A phenylalanine sits in a loop of serine O-acetyltransferase from Clostridium perfringens, offering an antibody a greasy ring to lean on. Nearby run strands bearing isoleucines and a stretch rich in charged side chains. All structures and outcomes here come from a prediction model, and real binding may differ.

The target sequence: MNRLKYKYGYEISSNAKIGEGFYIGHLGPIIINPKAKLGKNINISSGVTIGQQNRVDKKGYPTICDNVWIGANAIIVGNINIGKNVLIAPGAYINFDVPDNSIVIGNPGIVKENKKATDGYLQYKI

The starting antibody Fv: VH: QVQLVQSGAEVKKPGASVKVSCKASGYTRTSYTIHWVRQAPGQGLEWMGRIATSQGNIKYAPRLQDRVTMTRDTSTSTVYMELSSLRSEDTAVYYCASDSVSADYWGQGTTVTVSS VL: DVVMTQSPLSLPVTLGQPASISCKSSQSLVDEFGLIDLNWFQQRPGQSPRRLIYQNDDRSPGVPDRFSGSGSGTDFTLKISRVEAEDVGVYYCLQDSIQESLFGQGTRLEIK

Folding the sequences together gives this model.
């Protein structure tokens, strides 16, 4: 991790729990809080922050389930659950739970349920 | 089960305002999106706007944006729609509806009558 | 300035026969993620509307399989393979994007 941090701007703690099939699609800064939990087949673009929230009912760190594609510059914060088969559009801001089979767009994010949310997006899916 | 219960019928004069409430129950999370839709007598459905309860993401229909205000009270799980400068053509049934396609939750409707 | 246009506006159908309702958008409803923000609603007499179809061709839970949605780009169709008595009502298409939502004018389905 330290070589990747200095060369590519990745800040991913060795303590982060990240499942199989993790894929980074582009060079650039990525920040994943060490207490966040990421499932299988998580694809991340540059500029993504998966971070802590300190306010009352969302205090804590995200849990992200399997088969999630996270677009460039998306921000995911707080004690929230991101379900399975979720596409997070570039630039989306998410501090709320996202159900399975969804596309999240905008800042603040709006959820659009879709059974084919990640079709054609996930690289090296296991 | 999610349930959306709206406030009762209203009779208003032209130029007044009306505020319709929509109370949600049965949600296990505090972040959800409520749409407001109205239907004038004998007419089709007209989308008025939406409010997401988390960060206050609000979008109004362009034709109504100068007269409609949507607010929320997360402590009571209630959203409100207020329409000002009422006209006779605002006479309609006003619905709130959930933004969940997996379970279609609509309020019972609130009849607003604007008469001189 | 998206406009949703339904046809026909009135649709008398013989019981047991198929029905088809068209909805046309002035702009494409397919975005770069393949999201098709086209929905179909049914409003039975005296009832609140209910969603039949979302994302162009996905049936909502509890909707009979005689209802199907199809289409692409700007042209969309709701089909009822065999019309039943409980299908009487008004049908609306809805474009539902993050920027705005727009209903078509409605199609009144009646048994003749």
């Amino acid at each position: 991790m330290n070589r990747l941090k200095y060369k590519y701007g990745y800040e991913i703690s060795s303590n982060a729990k990240i499942g199989e099939g993790f894929y980074i699609g582009h060079l650039g800064p990525i920040i994943i809080n060490p207490k966040a939990k990421l499932g299988k087949n998580i694809n991340i673009s540059s500029g993504v922050t998966i971070g802590q929230q300190n306010r009352v009912d969302k205090k804590g760190y995200p849990t992200i389930c399997d088969n999630v594609w996270i677009g460039a510059n998306a921000i995911i914060v707080g004690n929230i659950n991101i379900g399975k088969n979720v596409l997070i559009a570039p630039g989306a801001y998410i501090n709320f739970d996202v159900p399975d089979n969804s596309i999240v767009i905008g800042n603040p994010g709006i959820v659009k349920e879709n059974k084919k949310a990640t079709d054609g997006y996930l690289q090296y899916k296991i | 089960q999610v349930q959306l219960v709206q406030s009762g019928a209203e009779v208003k004069k032209p130029g007044a305002s009306v505020k319709v409430s929509c109370k949600a129950s049965g949600y296990t999370r505090t972040s959800y999106t409520i749409h407001w839709v109205r239907q004038a007598p004998g007419q089709g459905l007209e989308w008025m706007g939406r409010i997401a309860t988390s960060q206050g993401n609000i979008k109004y229909a362009p034709r109504l944006q100068d007269r409609v205000t949507m607010t929320r009270d997360t402590s009571t799980s209630t959203v409100y729609m207020e329409l000002s400068s009422l006209r006779s053509e605002d006479t309609a049934v006003y619905y709130c509806a959930s933004d969940s396609v997996s379970a279609d939750y609509w309020g019972q409707g609130t009849t607003v009558t604007v008469s001189s | 300035d998206v406009v949703m246009t339904q046809s026909p506006l009135s649709l008398p159908v013989t019981l047991g026969q198929p029905a088809s309702i068209s909805c046309k958008s002035s702009q494409s409803l397919v975005d770069e993620f393949g999201l098709i923000d086209l929905n179909w609603f049914q409003q039975r007499p005296g009832q609140s509307p209910r969603r039949l179809i979302y994302q162009n061709d996905d049936r909502s839970p509890g909707v009979p399989d005689r209802f199907s949605g199809s289409g692409s780009g700007t042209d969309f169709t709701l089909k009822i393979s065999r019309v039943e008595a409980e299908d009487v009502g008004v049908y609306y298409c809805l474009q539902d994007s993050i920027q705005e939502s727009l209903f078509g004018q409605g199609t009144r389905l009646e048994i003749k």

Numbering is sequential along each chain. Residues written like F96, that phenylalanine, belong to the target; antibody positions go by heavy-chain or light-chain. The starting design is the first lead.

## Around the rim

What happens with heavy-chain S to F at position 31, Q to Y at 55 and V to N at 101, plus light-chain D to Y at 58? The old residues touch F96, P108, E113 and, faintly, K115, respectively.

Predicted binding is greatly reduced. With no reliable pose, the cause stays open.

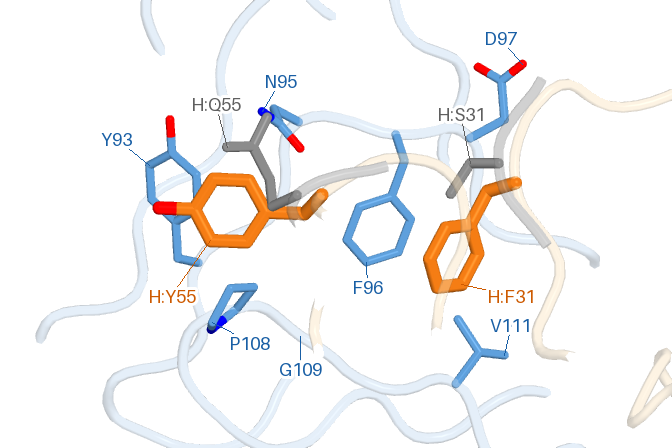
Heavy-chain substitutions at 31 and 55 overlaid on the earlier pose near F96 and P108, with old side chains gray, new ones orange and target residues blue. Throughout, dashed lines are the polar contacts of just the one model drawn; some don't hold up in repeat predictions, and the text doesn't count them.

## Light touches

Can marginal contacts matter? Heavy-chain S to G at position 100 and S to Q at 102 replace residues grazing E113. Light-chain E to L at 32 and D to E at 37 replace residues grazing Y121 and K112.

The candidate is predicted to bind worse, and its placement is too uncertain to show why.

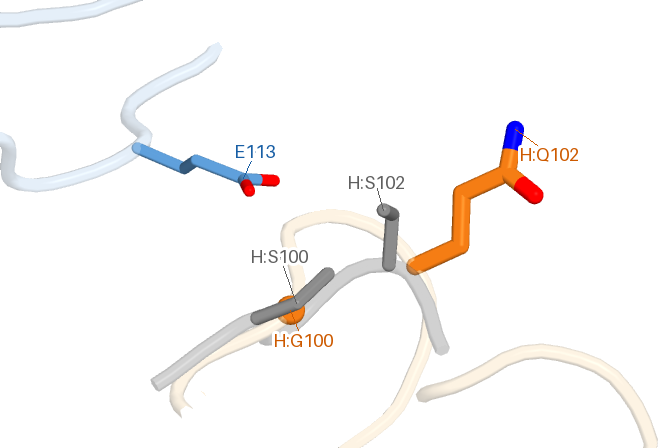
Heavy-chain substitutions at 100 and 102 near E113, overlaid on the earlier pose.

## The second heavy-chain loop

What about heavy-chain A to F at position 52 and Q to N at 55? The alanine hardly reaches I110, and the glutamine rests on P108.

The pair is predicted to improve binding and becomes the current lead. The pose shifts: the new ring meets F96 and V111, the asparagine meets F96, and heavy-chain arginine 29 gains a salt bridge to E113. Burying hydrophobic surface probably helps, though neither substitution is tested alone.

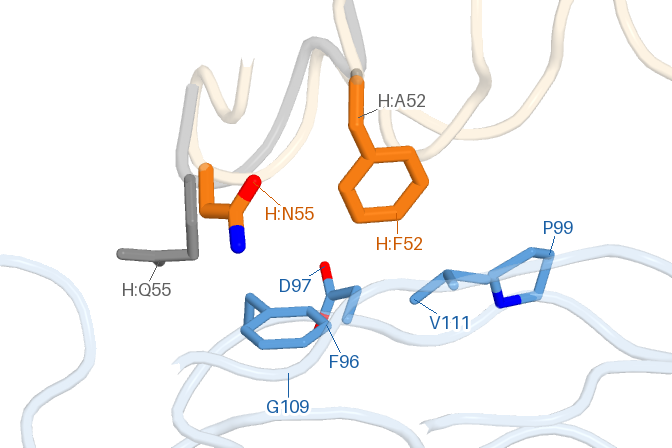
Heavy-chain substitutions at 52 and 55 near F96 and V111, the old binder overlaid on the new pose.

## The first light-chain loop

Suppose we combine light-chain F to H at position 33, L to F at 35 and D to A at 37 with heavy-chain R to K at 50? The phenylalanine covers a patch including L87, I105 and Y121, the leucine touches K116, the aspartate pairs with K112, and the arginine skims I110.

By the model, binding is far less likely. No dependable pose emerges, but giving up hydrophobic cover and a salt bridge could both contribute.

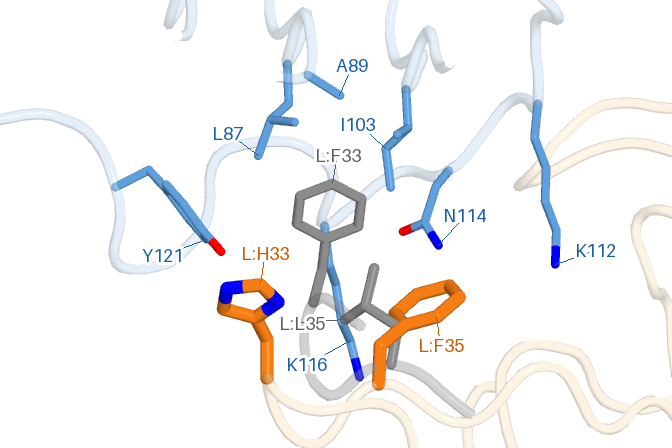
Light-chain substitutions at 33 and 35 near L87, K116 and Y121, overlaid on the earlier pose.

## Two serines and an aspartate

How do heavy-chain S to N at position 31 and S to F at 100 fare with light-chain D to T at 96? The serines touch D97 and, barely, E113; the aspartate has a backbone hydrogen bond with K112.

They are predicted to impair binding severely, leaving no trustworthy pose to interpret.

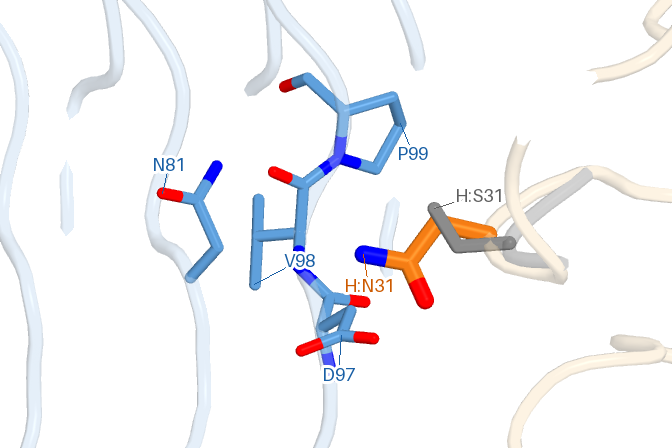
The heavy-chain substitution at 31 near D97 and P99, overlaid on the earlier pose.

## Small chemical steps

What follows from heavy-chain S to A at position 54 and V to L at 101, with light-chain F to Y at 33? The serine hydrogen-bonds to the D97 backbone, the valine lies along E113 to K115, and the phenylalanine covers the L87 patch.

Predicted binding is improved, and all three are carried forward. The alanine settles on F96, while the leucine adds N101 and a backbone hydrogen bond with E113. The tyrosine keeps only L87 and Y121, so the gain may lie in the heavy chain.

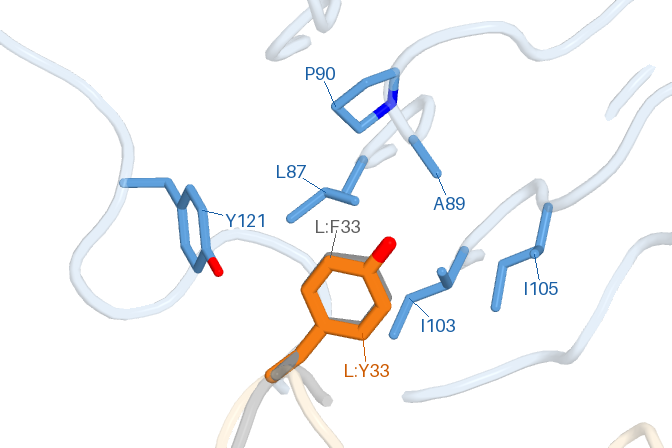
The light-chain substitution at 33 among L87, I105 and Y121.

## A ring and two acids

Now what of heavy-chain S to Y at position 31 and S to D at 100, with light-chain Y to E at 33? Serine 31 touches F96 and bonds to the D97 backbone, serine 100 grazes E113, and the tyrosine contacts L87 and Y121.

This candidate is predicted to bind much worse. The D97 bond disappears, the aspartate sits near like-charged E113, and the glutamate has only a backbone bond with Y121. Repulsion and lost packing are plausible causes.

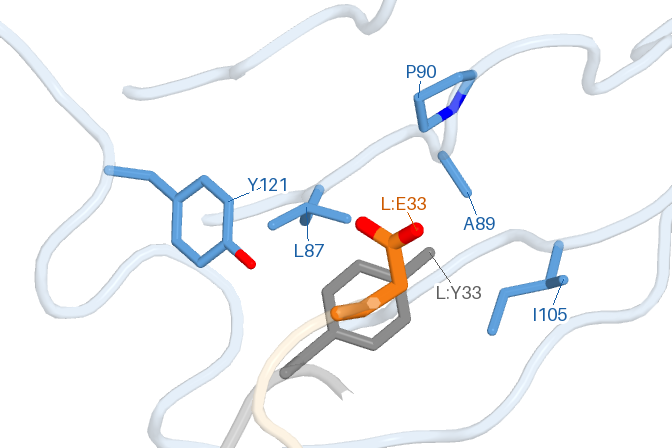
The light-chain substitution at 33 near L87 and Y121.

## Near and far from the target

Does anything come of heavy-chain S to T at position 100, with light-chain L to V at 29, L to V at 38 and S to D at 97? The serines brush E113 and K112, respectively; neither leucine has steady target contact.

The model makes binding more likely, so this becomes the current lead. Threonine packs against E113, perhaps through its extra methyl group. The other three add no direct contacts, although light-chain positions 37, 58 and 98 gain packing on K112, K115 and I105.

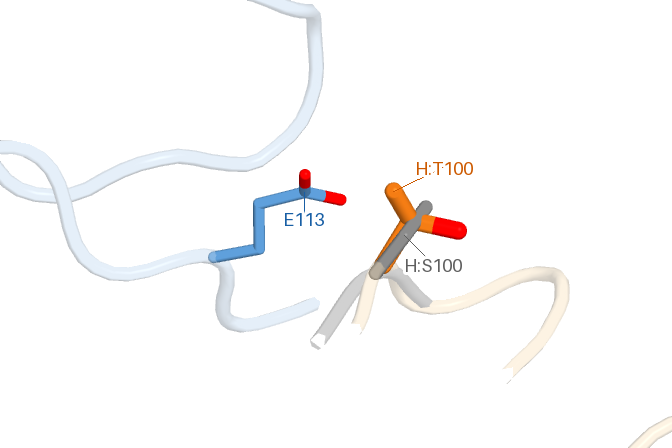
The heavy-chain substitution at 100 beside E113.

## Charged positions

What if heavy-chain R to F at position 29 joins light-chain L to T at 35, D to S at 58 and E to S at 100? The arginine touches P99 and pairs with E113, the leucine skims I103, N114 and K116, the aspartate pairs with K115, and the glutamate has no steady contact.

Predicted binding falls sharply. Threonine hydrogen-bonds to N114, but both salt bridges vanish, which likely outweighs it.

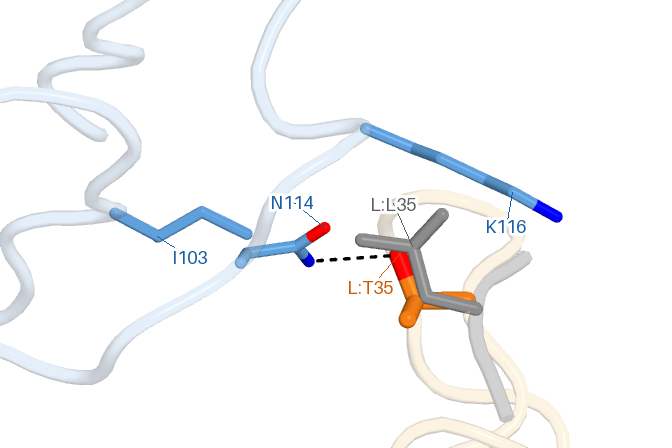
The light-chain substitution at 35 near I103, N114 and K116.

## Two threonines

How about heavy-chain T to Y at position 33 and T to S at 100? The first threonine just reaches I110 and V111; the second packs on E113.

The pair is predicted to impair binding. Tyrosine bonds to the V111 backbone, but serine hardly touches E113, and neighbours lose contacts with F96, G109 and I110. The bulky ring may displace them.

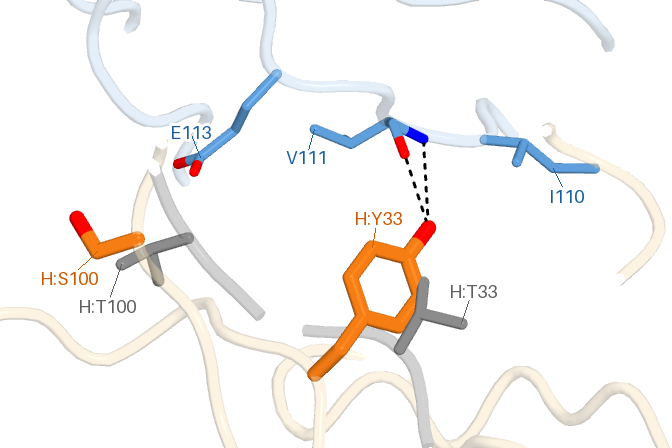
Heavy-chain substitutions at 33 and 100 near I110, V111 and E113.

## Two aromatic rings

What do heavy-chain F to I at position 52 and light-chain Y to R at 33 do? The phenylalanine spans F96 and G109 to V111, while the tyrosine rests on L87 and I105.

Predicted binding is reduced. Isoleucine retains only I110, and arginine merely grazes I103 and I105. Both patches appear to prefer a broad ring.

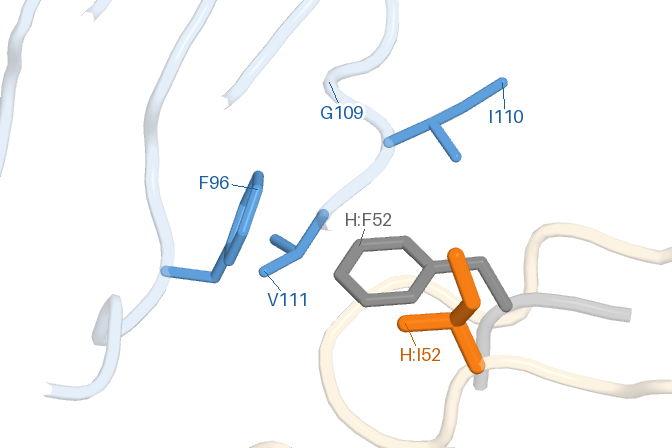
The heavy-chain substitution at 52 near F96, I110 and V111.

## A histidine and two alanines

Where do we land with heavy-chain N to H at position 57 and light-chain Y to A at 33 and I to A at 98? The asparagine bonds to the P108 backbone, the tyrosine covers L87 and I105, and the isoleucine touches I105, I110 and K112.

The candidate is far less likely to bind, by the model. Histidine packs on P108 and I110 without the bond, and the alanines reach only I103 and I105, probably leaving hydrophobic surface uncovered.

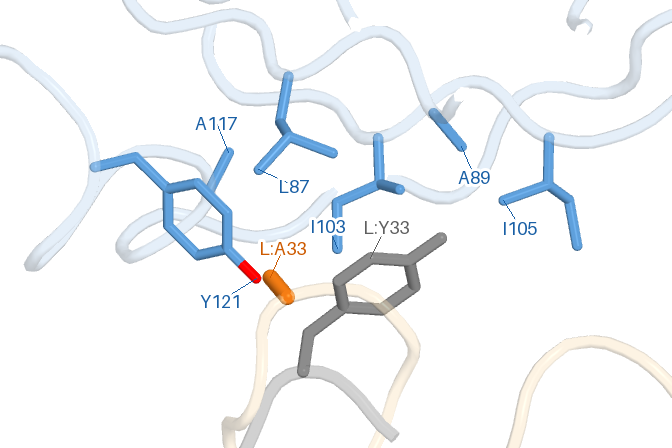
The light-chain substitution at 33 near L87, I103 and I105.

## Revisiting a pair

What about heavy-chain R to F at position 29 and light-chain L to T at 35 by themselves? Again, the arginine holds P99 and E113, and the leucine lies loosely near N114.

These two suffice for a large drop in predicted binding. The N114 hydrogen bond forms, but the phenylalanine finds no steady partner, and heavy-chain serine 31 loses F96 and D97. The arginine may anchor that loop.

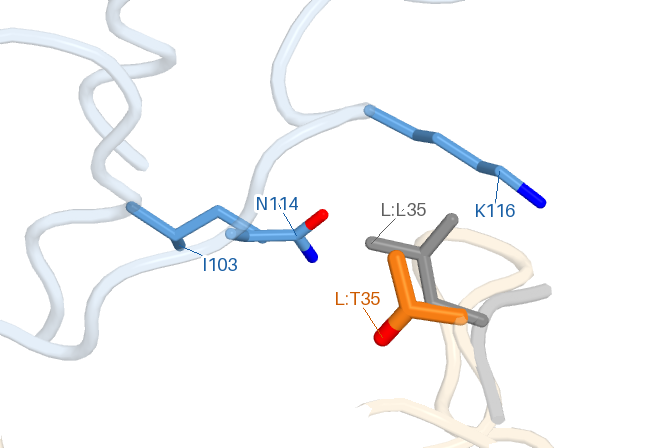
The light-chain substitution at 35 beside I103, N114 and K116.

## Facing I110

How does the site take heavy-chain R to K at position 50 and F to P at 52? Both old residues touch I110, and the ring also meets F96, G109 and V111.

Predicted binding is much reduced. Lysine barely reaches I110, and proline touches nothing else, again suggesting that the ring's breadth matters.

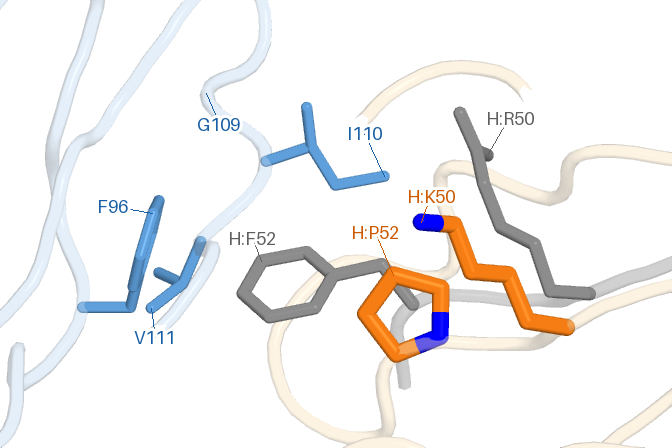
Heavy-chain substitutions at 50 and 52 near F96 and I110.

## Around F96

What results from heavy-chain S to E at position 31, A to S at 54 and N to W at 57? The serine and alanine touch F96; the serine and asparagine bond to the backbones of D97 and P108.

The set is predicted to impair binding heavily. Serine 54 keeps F96 and tryptophan packs on P108 and I110, but both bonds go. Glutamate also approaches D97, probably adding repulsion.

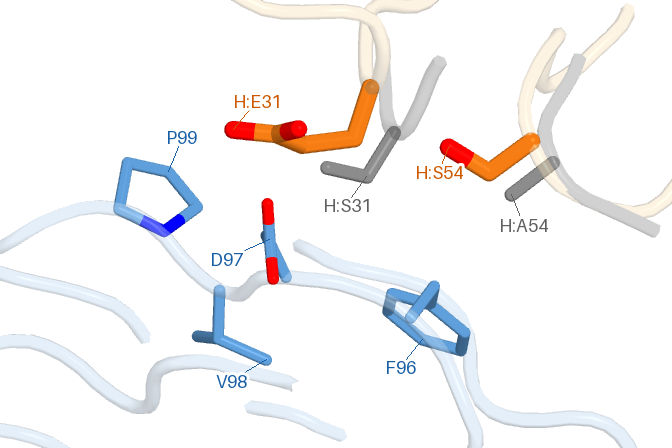
Heavy-chain substitutions at 31 and 54 near F96, D97 and P99.

## Around E113

And heavy-chain R to F at position 29, T to S at 100 and L to V at 101? All three old residues contact E113, and the leucine also reaches N101, N114 and K115.

This candidate is predicted to bind far worse. Phenylalanine has no steady contact, serine only brushes E113, and valine keeps E113 alone. The lost salt bridge and thinner packing may both count.

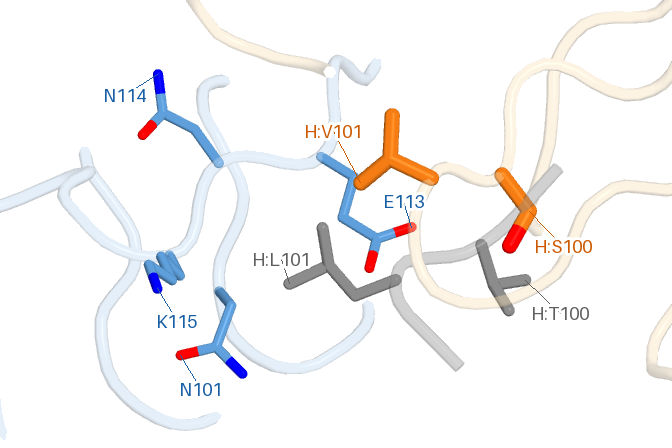
Heavy-chain substitutions at 100 and 101 near N101, E113 and K115.

## What the target asks for

The best design combines heavy-chain F at 52, A at 54, N at 55, T at 100 and L at 101 with light-chain V at 29, Y at 33, V at 38 and D at 97. It is predicted to bind far better than the start, with a confidently modelled interface.

Its sequence: VH: QVQLVQSGAEVKKPGASVKVSCKASGYTRTSYTIHWVRQAPGQGLEWMGRIFTANGNIKYAPRLQDRVTMTRDTSTSTVYMELSSLRSEDTAVYYCASDTLSADYWGQGTTVTVSS VL: DVVMTQSPLSLPVTLGQPASISCKSSQSVVDEYGLIDVNWFQQRPGQSPRRLIYQNDDRSPGVPDRFSGSGSGTDFTLKISRVEAEDVGVYYCLQDDIQESLFGQGTRLEIK

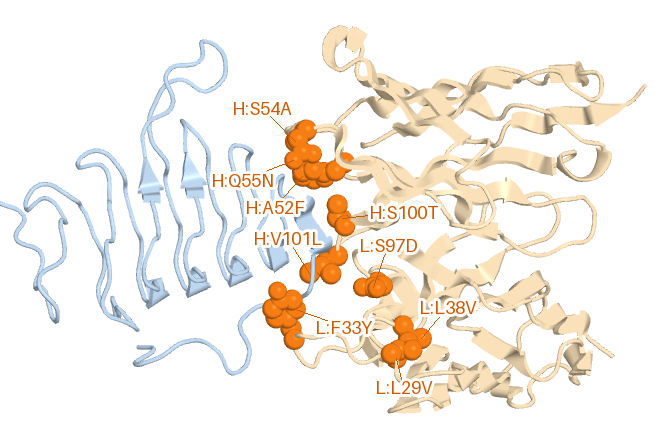
The final complex, target pale blue and binder pale orange, with side chains that differ from the start as orange spheres.

Although substitutions always come in groups, the predictions favor aromatic rings at heavy-chain 52, against F96 and G109 to V111, and at light-chain 33, over L87 and I105, with isoleucine at light-chain 98 beside I105 and I110. They favor complementary charges: heavy-chain arginine 29 for E113, and light-chain aspartates 37 and 58 for K112 and K115. In the heavy chain, they favor threonine 100 and leucine 101 along E113, and compact serine 31 and asparagine 57 bonding to the target backbone. They disfavor acids beside D97 or E113, shrinking the hydrophobic anchors, and trading salt bridges or backbone hydrogen bonds for bulk.